Q: What surface of the target does the binder cover?

A: The target is a Barstar (barnase inhibitor) domain-containing protein from Streptomyces. The minibinder covers a largely nonpolar helix, a proline-rich loop and the exposed edge of a strand, with arginines around the rim. All structures and outcomes here are computed by a predictive model, not measured.

Q: The target sequence is: MTDTLDLWSTEGAWLHVQTRDVTAMAVDLVPPPGITFTGRLDGARMGDSDGVFEQFWNQFRFPDYFGWNWPALSDCLRDLQWIKADRYLVVIENAGSVLDGTPDDWETFLGTLHRASAHWANPHEKPAGVGIPFNVLLVCDPEEVAEVRERVSVMVADV

The starting binder is: DDEEIVYEAYAELILDGSDFFLGAAVDNEAIMAEFLEYFENHPDEFEENRKEIAEELYEKYIESQ

In silico complex, binder last:
Amino acid sequence: MTDTLDLWSTEGAWLHVQTRDVTAMAVDLVPPPGITFTGRLDGARMGDSDGVFEQFWNQFRFPDYFGWNWPALSDCLRDLQWIKADRYLVVIENAGSVLDGTPDDWETFLGTLHRASAHWANPHEKPAGVGIPFNVLLVCDPEEVAEVRERVSVMVADV
Amino acid sequence: DDEEIVYEAYAELILDGSDFFLGAAVDNEAIMAEFLEYFENHPDEFEENRKEIAEELYEKYIESQ
């Protein structure tokens, strides 16, 4: 029996950490009916903030006004008007490599993602009055999972 | 069963698909139906070449949009 990932929820715990196991993840990765946008980022290319911004810019098709800094990333992730979908999923492969060059940025990184998820989930900020799932799946090697989960736990505890 | 095999193909596409899967908003029912139809007609081939076939079907679907 496998633990269930809830990648399509608006109810919190939006930042998920797993090792890469296609069979164990299969049922959880298939979205409900409707339009789903999945952006896959390569953590090996995200060793500093510029790499983070480039991966999101490319995979989420950020518009020309993107400012290439953390507030700009936050603004674009909360907007996404150019990708209309019923739900969003960010998949970050090689998550243990993210910000290896600037590890102090991890708190800002996770906080930016968490606030985007909270924004989308808030039904009072949506025209239809229904929250939209925005979840993040951080995929890492087994030897890295404990550290990545700890970083997520620390960020969640601070909110 | 047939749903599990197709679900694994979708998961493999998401986790390990080639760069052409960069950033598409898709109707997952349509993609899953394409995978299932292929599996029903060519089960051994699908199971042996799952990733490559899933990528081909997905690319064809995206190009048809």
């Amino acid at each position: 029996m496998t633990d269930t990932l809830d990648l399509w929820s608006t109810e919190g715990a939006w930042l998920h950490v797993q090792t890469r196991d296609v069979t164990a993840m299969a049922v959880d990765l298939v979205p409900p009916p409707g339009i789903t946008f999945t952006g896959r980022l390569d953590g090996a290319r995200m060793g500093d903030s510029d790499g983070v911004f480039e991966q999101f810019w490319n995979q989420f098709r950020f518009p020309d006004y993107f400012g290439w800094n953390w507030p700009a990333l936050s603004d674009c992730l909360r907007d996404l008007q150019w990708i209309k979908a019923d739900r969003y999923l960010v998949v970050i492969e090689n998550a243990g490599s993210v910000l290896d060059g600037t590890p102090d940025d991890w708190e800002t990184f996770l906080g930016t993602l968490h606030r985007a998820s909270a924004h989308w989930a808030n039904p009072h900020e949506k025209p239809a009055g229904v929250g939209i799932p925005f979840n993040v799946l951080l995929v890492c090697d087994p030897e890295e999972v404990a550290e990545v989960r700890e970083r997520v736990s620390v960020m969640v505890a601070d909110v | 069963d047939d749903e599990e095999i197709v679900y694994e193909a979708y998961a493999e596409l998401i986790l390990d698909g080639s760069d052409f899967f960069l950033g598409a908003a898709v109707d997952n029912e349509a993609i899953m139906a394409e995978f299932l139809e292929y599996f029903e007609n060519h089960p051994d081939e699908f199971e042996e070449n799952r990733k490559e076939i899933a990528e081909e079907l997905y690319e064809k679907y995206i190009e048809s949009q």

What does mutating binder leucine 15 to valine do?

A: It is predicted to impair binding. Leu15, in the binder's first helix, rests against target Val22, Met25 and Leu29. Valine loses these contacts, though its backbone hydrogen-bonds to target Arg20 and binder Glu12 picks up Val22. The shorter side chain probably cannot fill this nonpolar patch, so the starting design remains the running best.

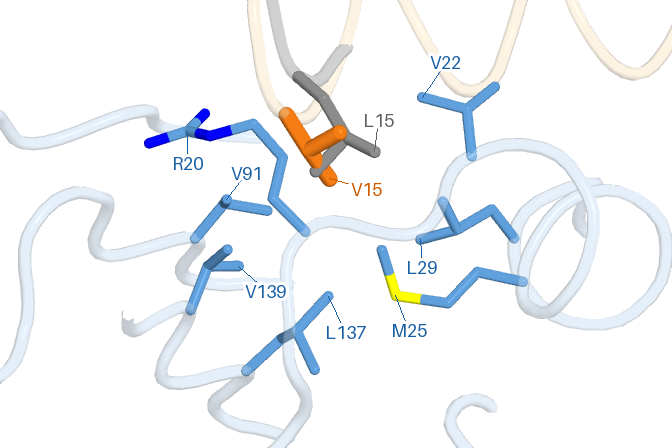
Leucine 15 to valine near target Val22, Met25 and Leu29, with the old side chain gray, the new one orange and target residues blue. The close-ups each come from a single predicted structure, whose polar contacts are dashed; the discussion ignores those that don't recur across predictions.

Q: What about binder alanine 24 to tryptophan?

A: Predicted binding is greatly reduced, and leucine 15 and alanine 24 both stay. Ala24, in the binder's strand, only grazes target Thr36, Phe37, Thr38 and Arg61. The mutant cannot be placed reliably on the target, so crowding by the large ring is only a guess.

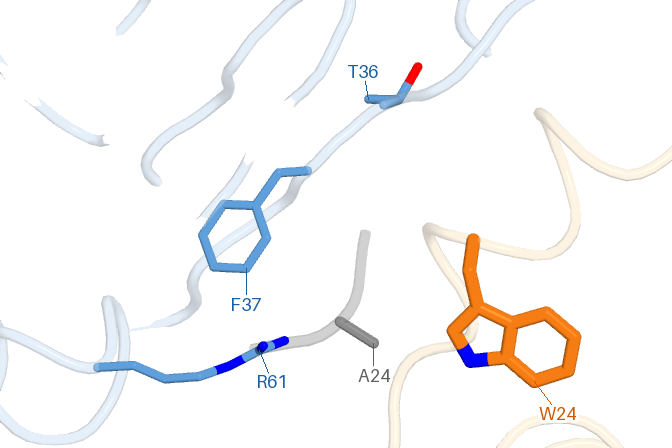
Alanine 24 to tryptophan, overlaid on the earlier design's pose, near target Thr36, Phe37 and Arg61.

Q: And binder serine 18 to glycine?

A: This mutant is predicted to bind more tightly and becomes the running best. Ser18, in a loop, hardly meets target Arg40, whereas the Gly18 backbone hydrogen-bonds to it in place of binder Gly17. Binder Phe21 gains contact with target Thr38 and Arg40, and binder Asn28 forms a backbone bond with target Gly34. Glycine's flexibility may help the loop settle.

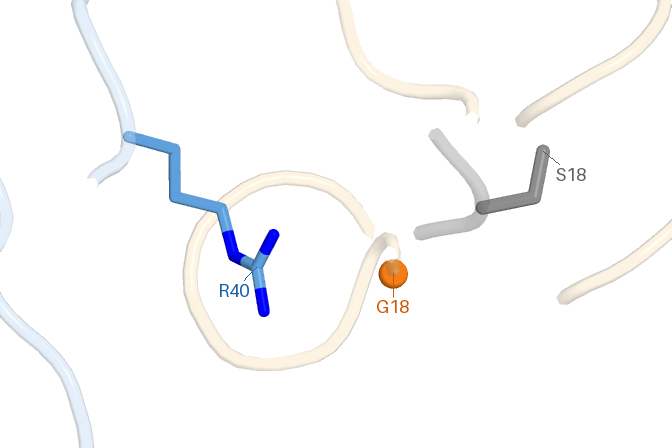
Serine 18 to glycine beside target Arg40.

Q: How does binder tyrosine 7 to glutamine fare?

A: Predicted binding is improved, and Gln7 joins Gly18 in the running best. Tyr7, in the first helix, lies against target Val27 and Val30; glutamine keeps only Val30. The backbones of binder Leu13 and Phe20 now bond to target Arg40 instead of Gly18, while binder Phe21 shifts from target Thr38 and Arg40 to Gln59. Removing the ring may let the binder reseat, since the local contacts alone do not explain the gain.

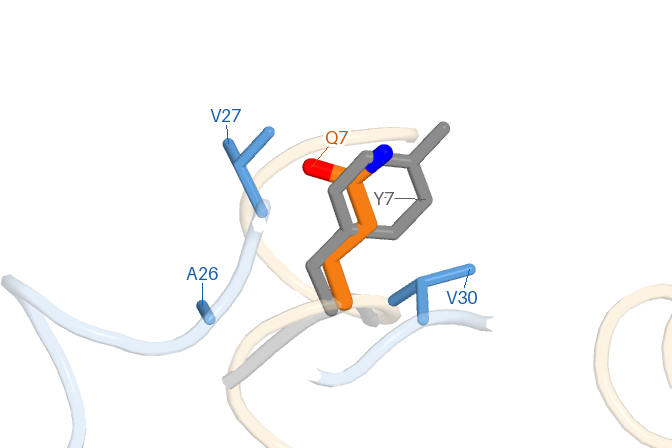
Tyrosine 7 to glutamine near target Ala26, Val27 and Val30.

Q: What happens with binder leucine 15 to glutamate?

A: The mutant is predicted to bind much more weakly and is set aside. Leucine covers target Val22, Met25 and Leu29, while glutamate yields no trustworthy bound arrangement. Burying a charge among those nonpolar side chains would probably be costly.

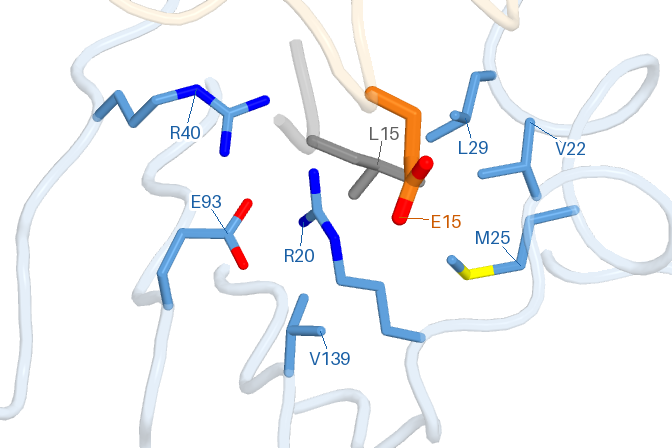
Leucine 15 to glutamate near target Arg20, Val22, Met25 and Leu29.

Q: And binder arginine 50 to phenylalanine?

A: This mutation is predicted to impair binding severely, so arginine stays. Arg50, in the binder's fourth helix, just brushes target Val22, and phenylalanine makes no lasting contact. Binder Gly18 regains its bond to target Arg40. These contacts do not account for the loss; an effect on the binder's own fold is possible.

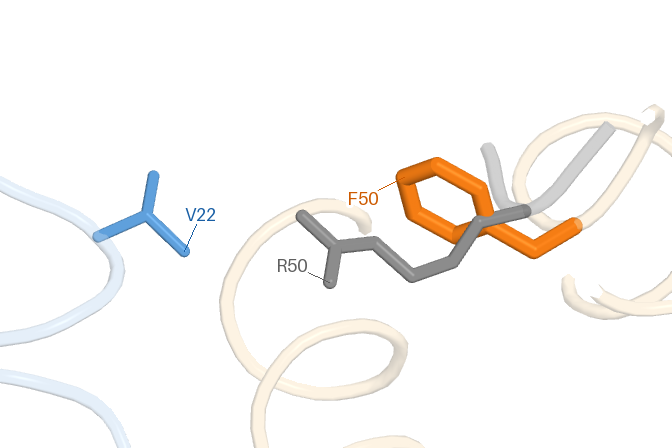
Arginine 50 to phenylalanine near target Val22.

Q: What does binder leucine 15 to tyrosine do?

A: Predicted binding is sharply reduced, and leucine is retained. Tyrosine keeps target Val22, Met25 and Leu29 and also reaches Arg20 and Val139. However, binder Leu13 and Phe20 lose their backbone bonds to target Arg40, and binder Asp19 loses a salt bridge to target Arg45. Taken with valine and glutamate, this suggests a site that needs a nonpolar side chain of about leucine's size.

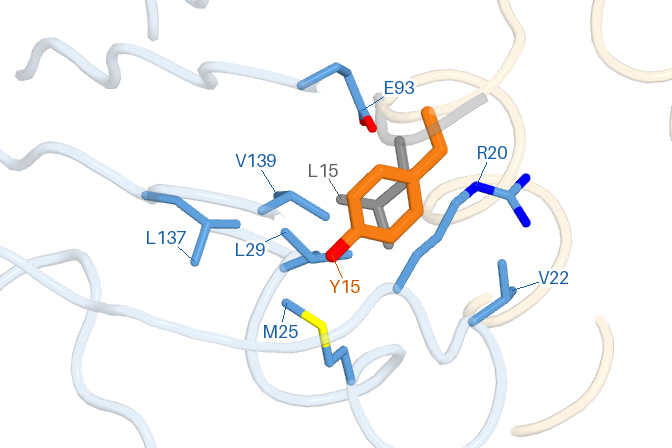
Leucine 15 to tyrosine near target Arg20, Val22, Met25, Leu29 and Val139.

Q: How about binder alanine 11 to valine?

A: It is predicted to bind far more weakly, leaving the running best as it is. Ala11 sits against target Ala26 and Leu29, and valine adds Val22 and Met25. But binder Glu8 no longer rests on target Thr23, binder Tyr10 leaves target Leu29, and a bond to target Arg40 passes from binder Phe20 to Gly18. The branched side chain may wedge the two helices apart.

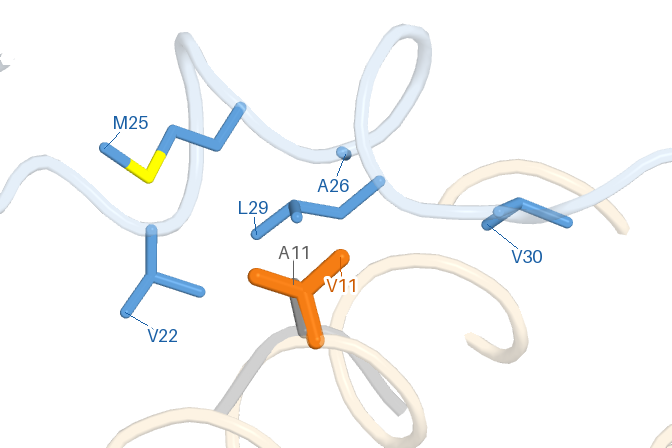
Alanine 11 to valine near target Val22, Met25, Ala26 and Leu29.

Q: And binder alanine 25 to asparagine?

A: Predicted binding is greatly reduced, so the mutation is dropped. Ala25, in the strand, lightly touches target Ile35, Thr36, Phe37, Ile83 and Lys84. Asparagine presses against Ile35 and hydrogen-bonds to the Lys84 backbone. Meanwhile binder Leu13 and Phe20 release target Arg40, which Gly18 takes up, and binder Phe21 leaves target Gln59. A larger polar group may displace the strand and the loop before it.

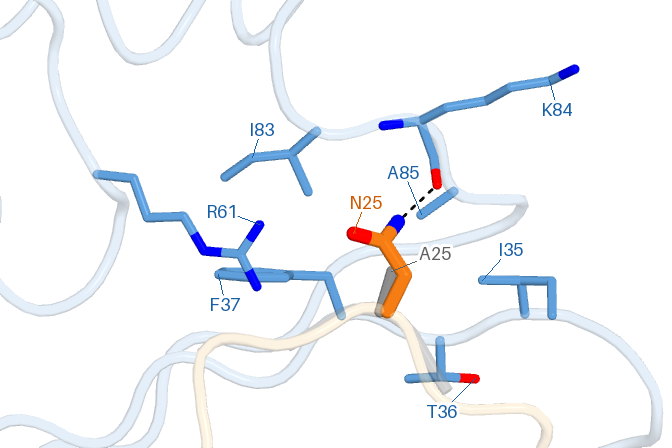
Alanine 25 to asparagine near target Ile35, Phe37 and Lys84.

Q: What is the outcome for binder glycine 23 to phenylalanine?

A: The mutation is predicted to impair binding heavily, and glycine stays. The Gly23 backbone hydrogen-bonds to target Arg61, whereas phenylalanine only skims Phe37 and Arg61. Binder Phe20 and Leu22 lose target Arg40, and binder Asn28 loses its backbone bond with target Gly34. The turn into the strand may need glycine's flexibility or its lack of bulk.

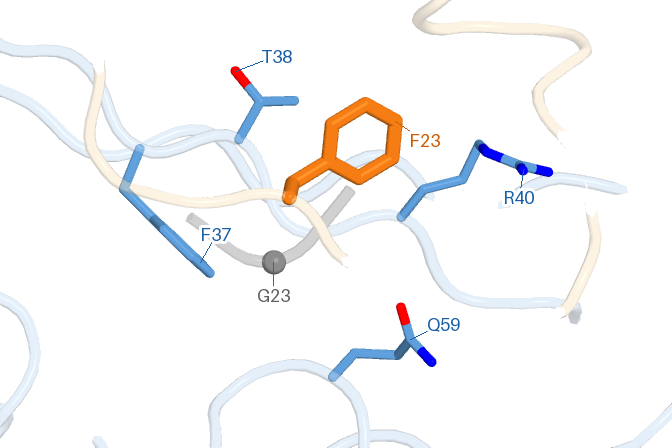
Glycine 23 to phenylalanine near target Phe37, Thr38, Arg40 and Gln59.

Q: What about binder asparagine 28 to threonine?

A: This mutant is predicted to bind more tightly, and Thr28 enters the running best. Asn28, starting the second helix, touches target Pro31 and hydrogen-bonds to Thr36 and the backbones of Pro32 and Gly34. Threonine gives up Thr36, keeps the rest and also nestles against Pro32, while the binder's Gly23 backbone gains a bond to target Gln59. A hydroxyl paired with a methyl group seems to suit this proline-rich loop.

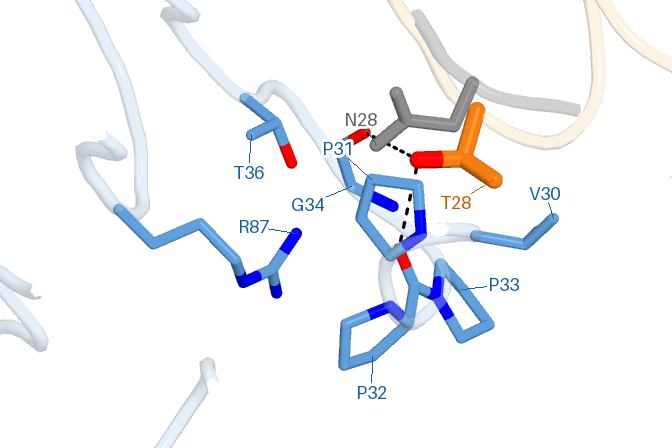
Asparagine 28 to threonine near target Pro31, Pro32, Gly34 and Thr36.

Q: And binder phenylalanine 20 to methionine?

A: Predicted binding is essentially unchanged, so phenylalanine remains. Phe20 bonds to target Arg40 through its backbone. Methionine has no consistent target contact, while binder Asp16 gains one with target Arg20. The ring itself appears to contribute little.

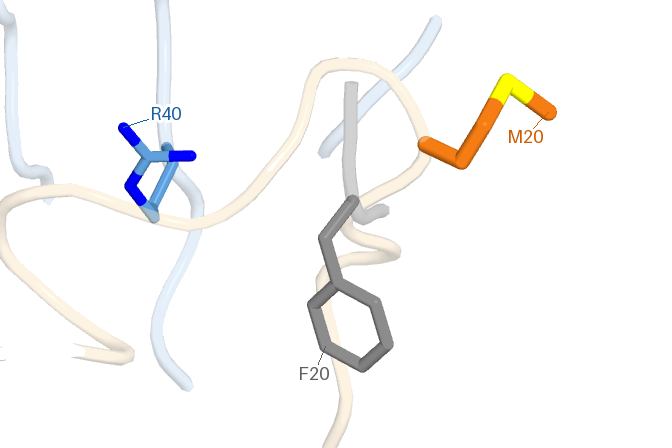
Phenylalanine 20 to methionine near target Arg40.

Q: How does binder glutamate 8 to arginine fare?

A: The mutant is predicted to bind about as well and is not carried forward. Glu8 leans on target Thr23 and hydrogen-bonds to it. Arginine keeps that bond but leans on Val22, and binder Gly18 bonds to target Arg40. A threonine hydroxyl can donate or accept, which may explain why either charge serves.

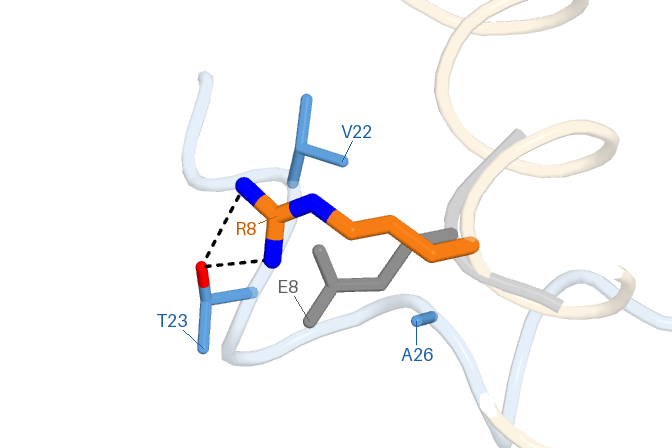
Glutamate 8 to arginine near target Val22, Thr23 and Ala26.

Q: What does binder threonine 28 to aspartate do?

A: Predicted binding is strongly reduced, so Thr28 is kept. Aspartate retains target Pro31 and the backbone pairing with Gly34, and bonds to Thr36. It loses the contact with Pro32 and the side-chain bonds to the Pro32 and Gly34 backbones, while binder Tyr10 leaves target Val30. Unlike asparagine and threonine, aspartate cannot donate a hydrogen bond to backbone carbonyls, a likely cause.

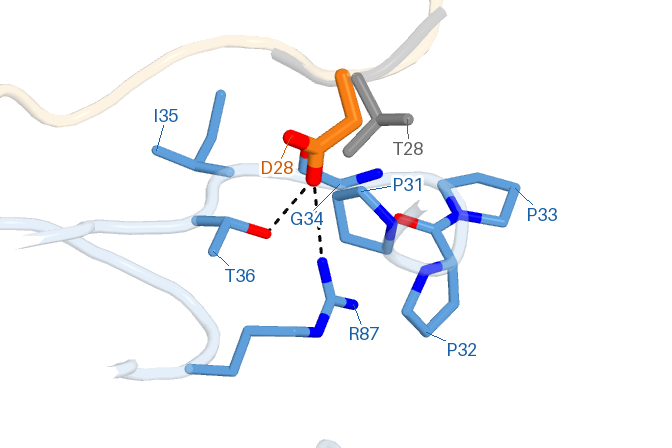
Threonine 28 to aspartate near target Pro31, Pro32, Gly34 and Thr36.

Q: And binder alanine 24 to serine?

A: It leaves predicted binding about the same, and alanine stays. In the running best, Ala24 pairs backbone to backbone with target Thr38. Serine only brushes target Thr36, Phe37, Thr38 and Arg61, and binder Gly23 loses its bond to target Gln59. Given the tryptophan result, small size seems to matter more here than polarity.

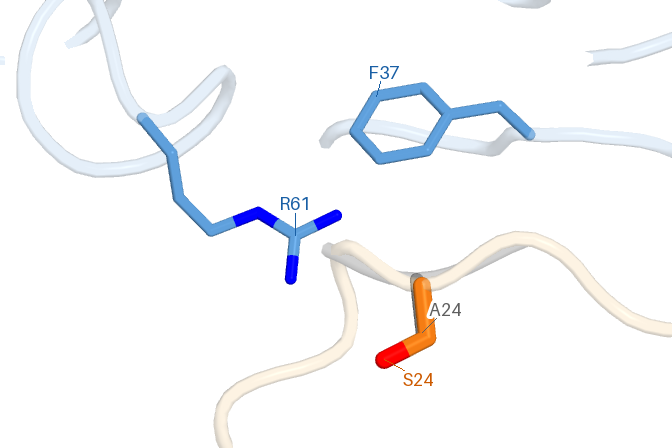
Alanine 24 to serine near target Phe37 and Arg61.

Q: What about binder tyrosine 10 to glutamine?

A: This mutant is predicted to bind much more weakly and is discarded. Tyr10 spreads across target Leu29, Val30 and Pro31; glutamine offers only a hydrogen bond to the Leu29 backbone. Binder Ile14 moves from target Thr38 to Leu29, binder Gly23 loses target Gln59, and binder Thr28 slips off target Pro32. The ring probably supplies nonpolar cover that glutamine cannot replace.

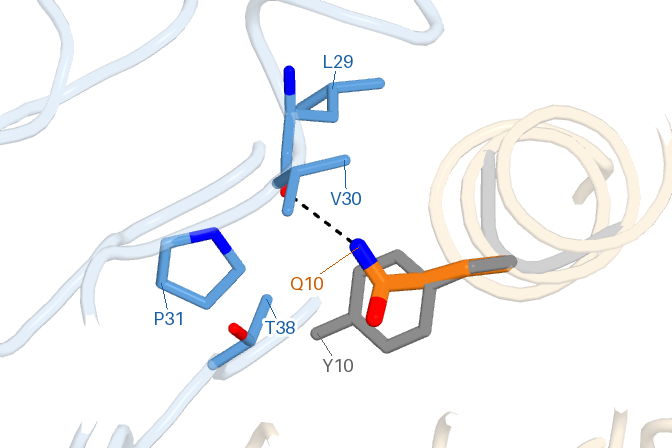
Tyrosine 10 to glutamine near target Leu29, Val30, Pro31 and Thr38.

Q: Which design comes out best overall?

A: The one combining serine 18 to glycine, tyrosine 7 to glutamine and asparagine 28 to threonine. It is predicted to bind far more tightly than the start, with a confidently modelled interface.

Its sequence is: DDEEIVQEAYAELILDGGDFFLGAAVDTEAIMAEFLEYFENHPDEFEENRKEIAEELYEKYIESQ

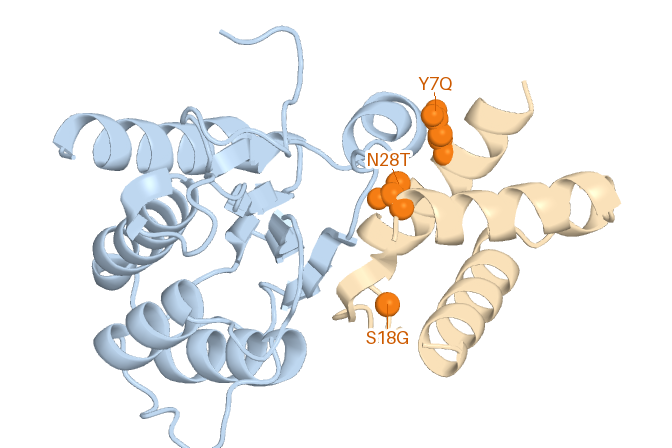
The final complex, with the target pale blue, the binder pale orange and side chains that differ from the start as orange spheres.

Q: What does this target want from a binder?

A: Against the target's helix, the predictions favor leucine at binder position 15 for Val22, Met25 and Leu29, a small alanine at 11, and tyrosine at 10 over Leu29, Val30 and Pro31. Glutamine is preferred to tyrosine at 7, and position 8 accepts either glutamate or arginine.

Along the target's strand, they favor backbone bonding: binder Leu13, Ile14 and Phe20 hold target Arg40, and binder Ala24 and Val26 pair with target Thr38 and Thr36. That arrangement goes with glycine at binder positions 18 and 23, alanine or serine at 24, and alanine at 25. At 28, threonine offers the target's proline-rich loop both a hydrogen-bond donor and nonpolar contact.

They disfavor added bulk at binder positions 11, 15, 23, 24 and 25, a shorter side chain at 15, negative charge at 15 or 28, glutamine at 10 and phenylalanine at 50. Extra contacts at one position can come with weaker predicted binding when the neighbors lose theirs.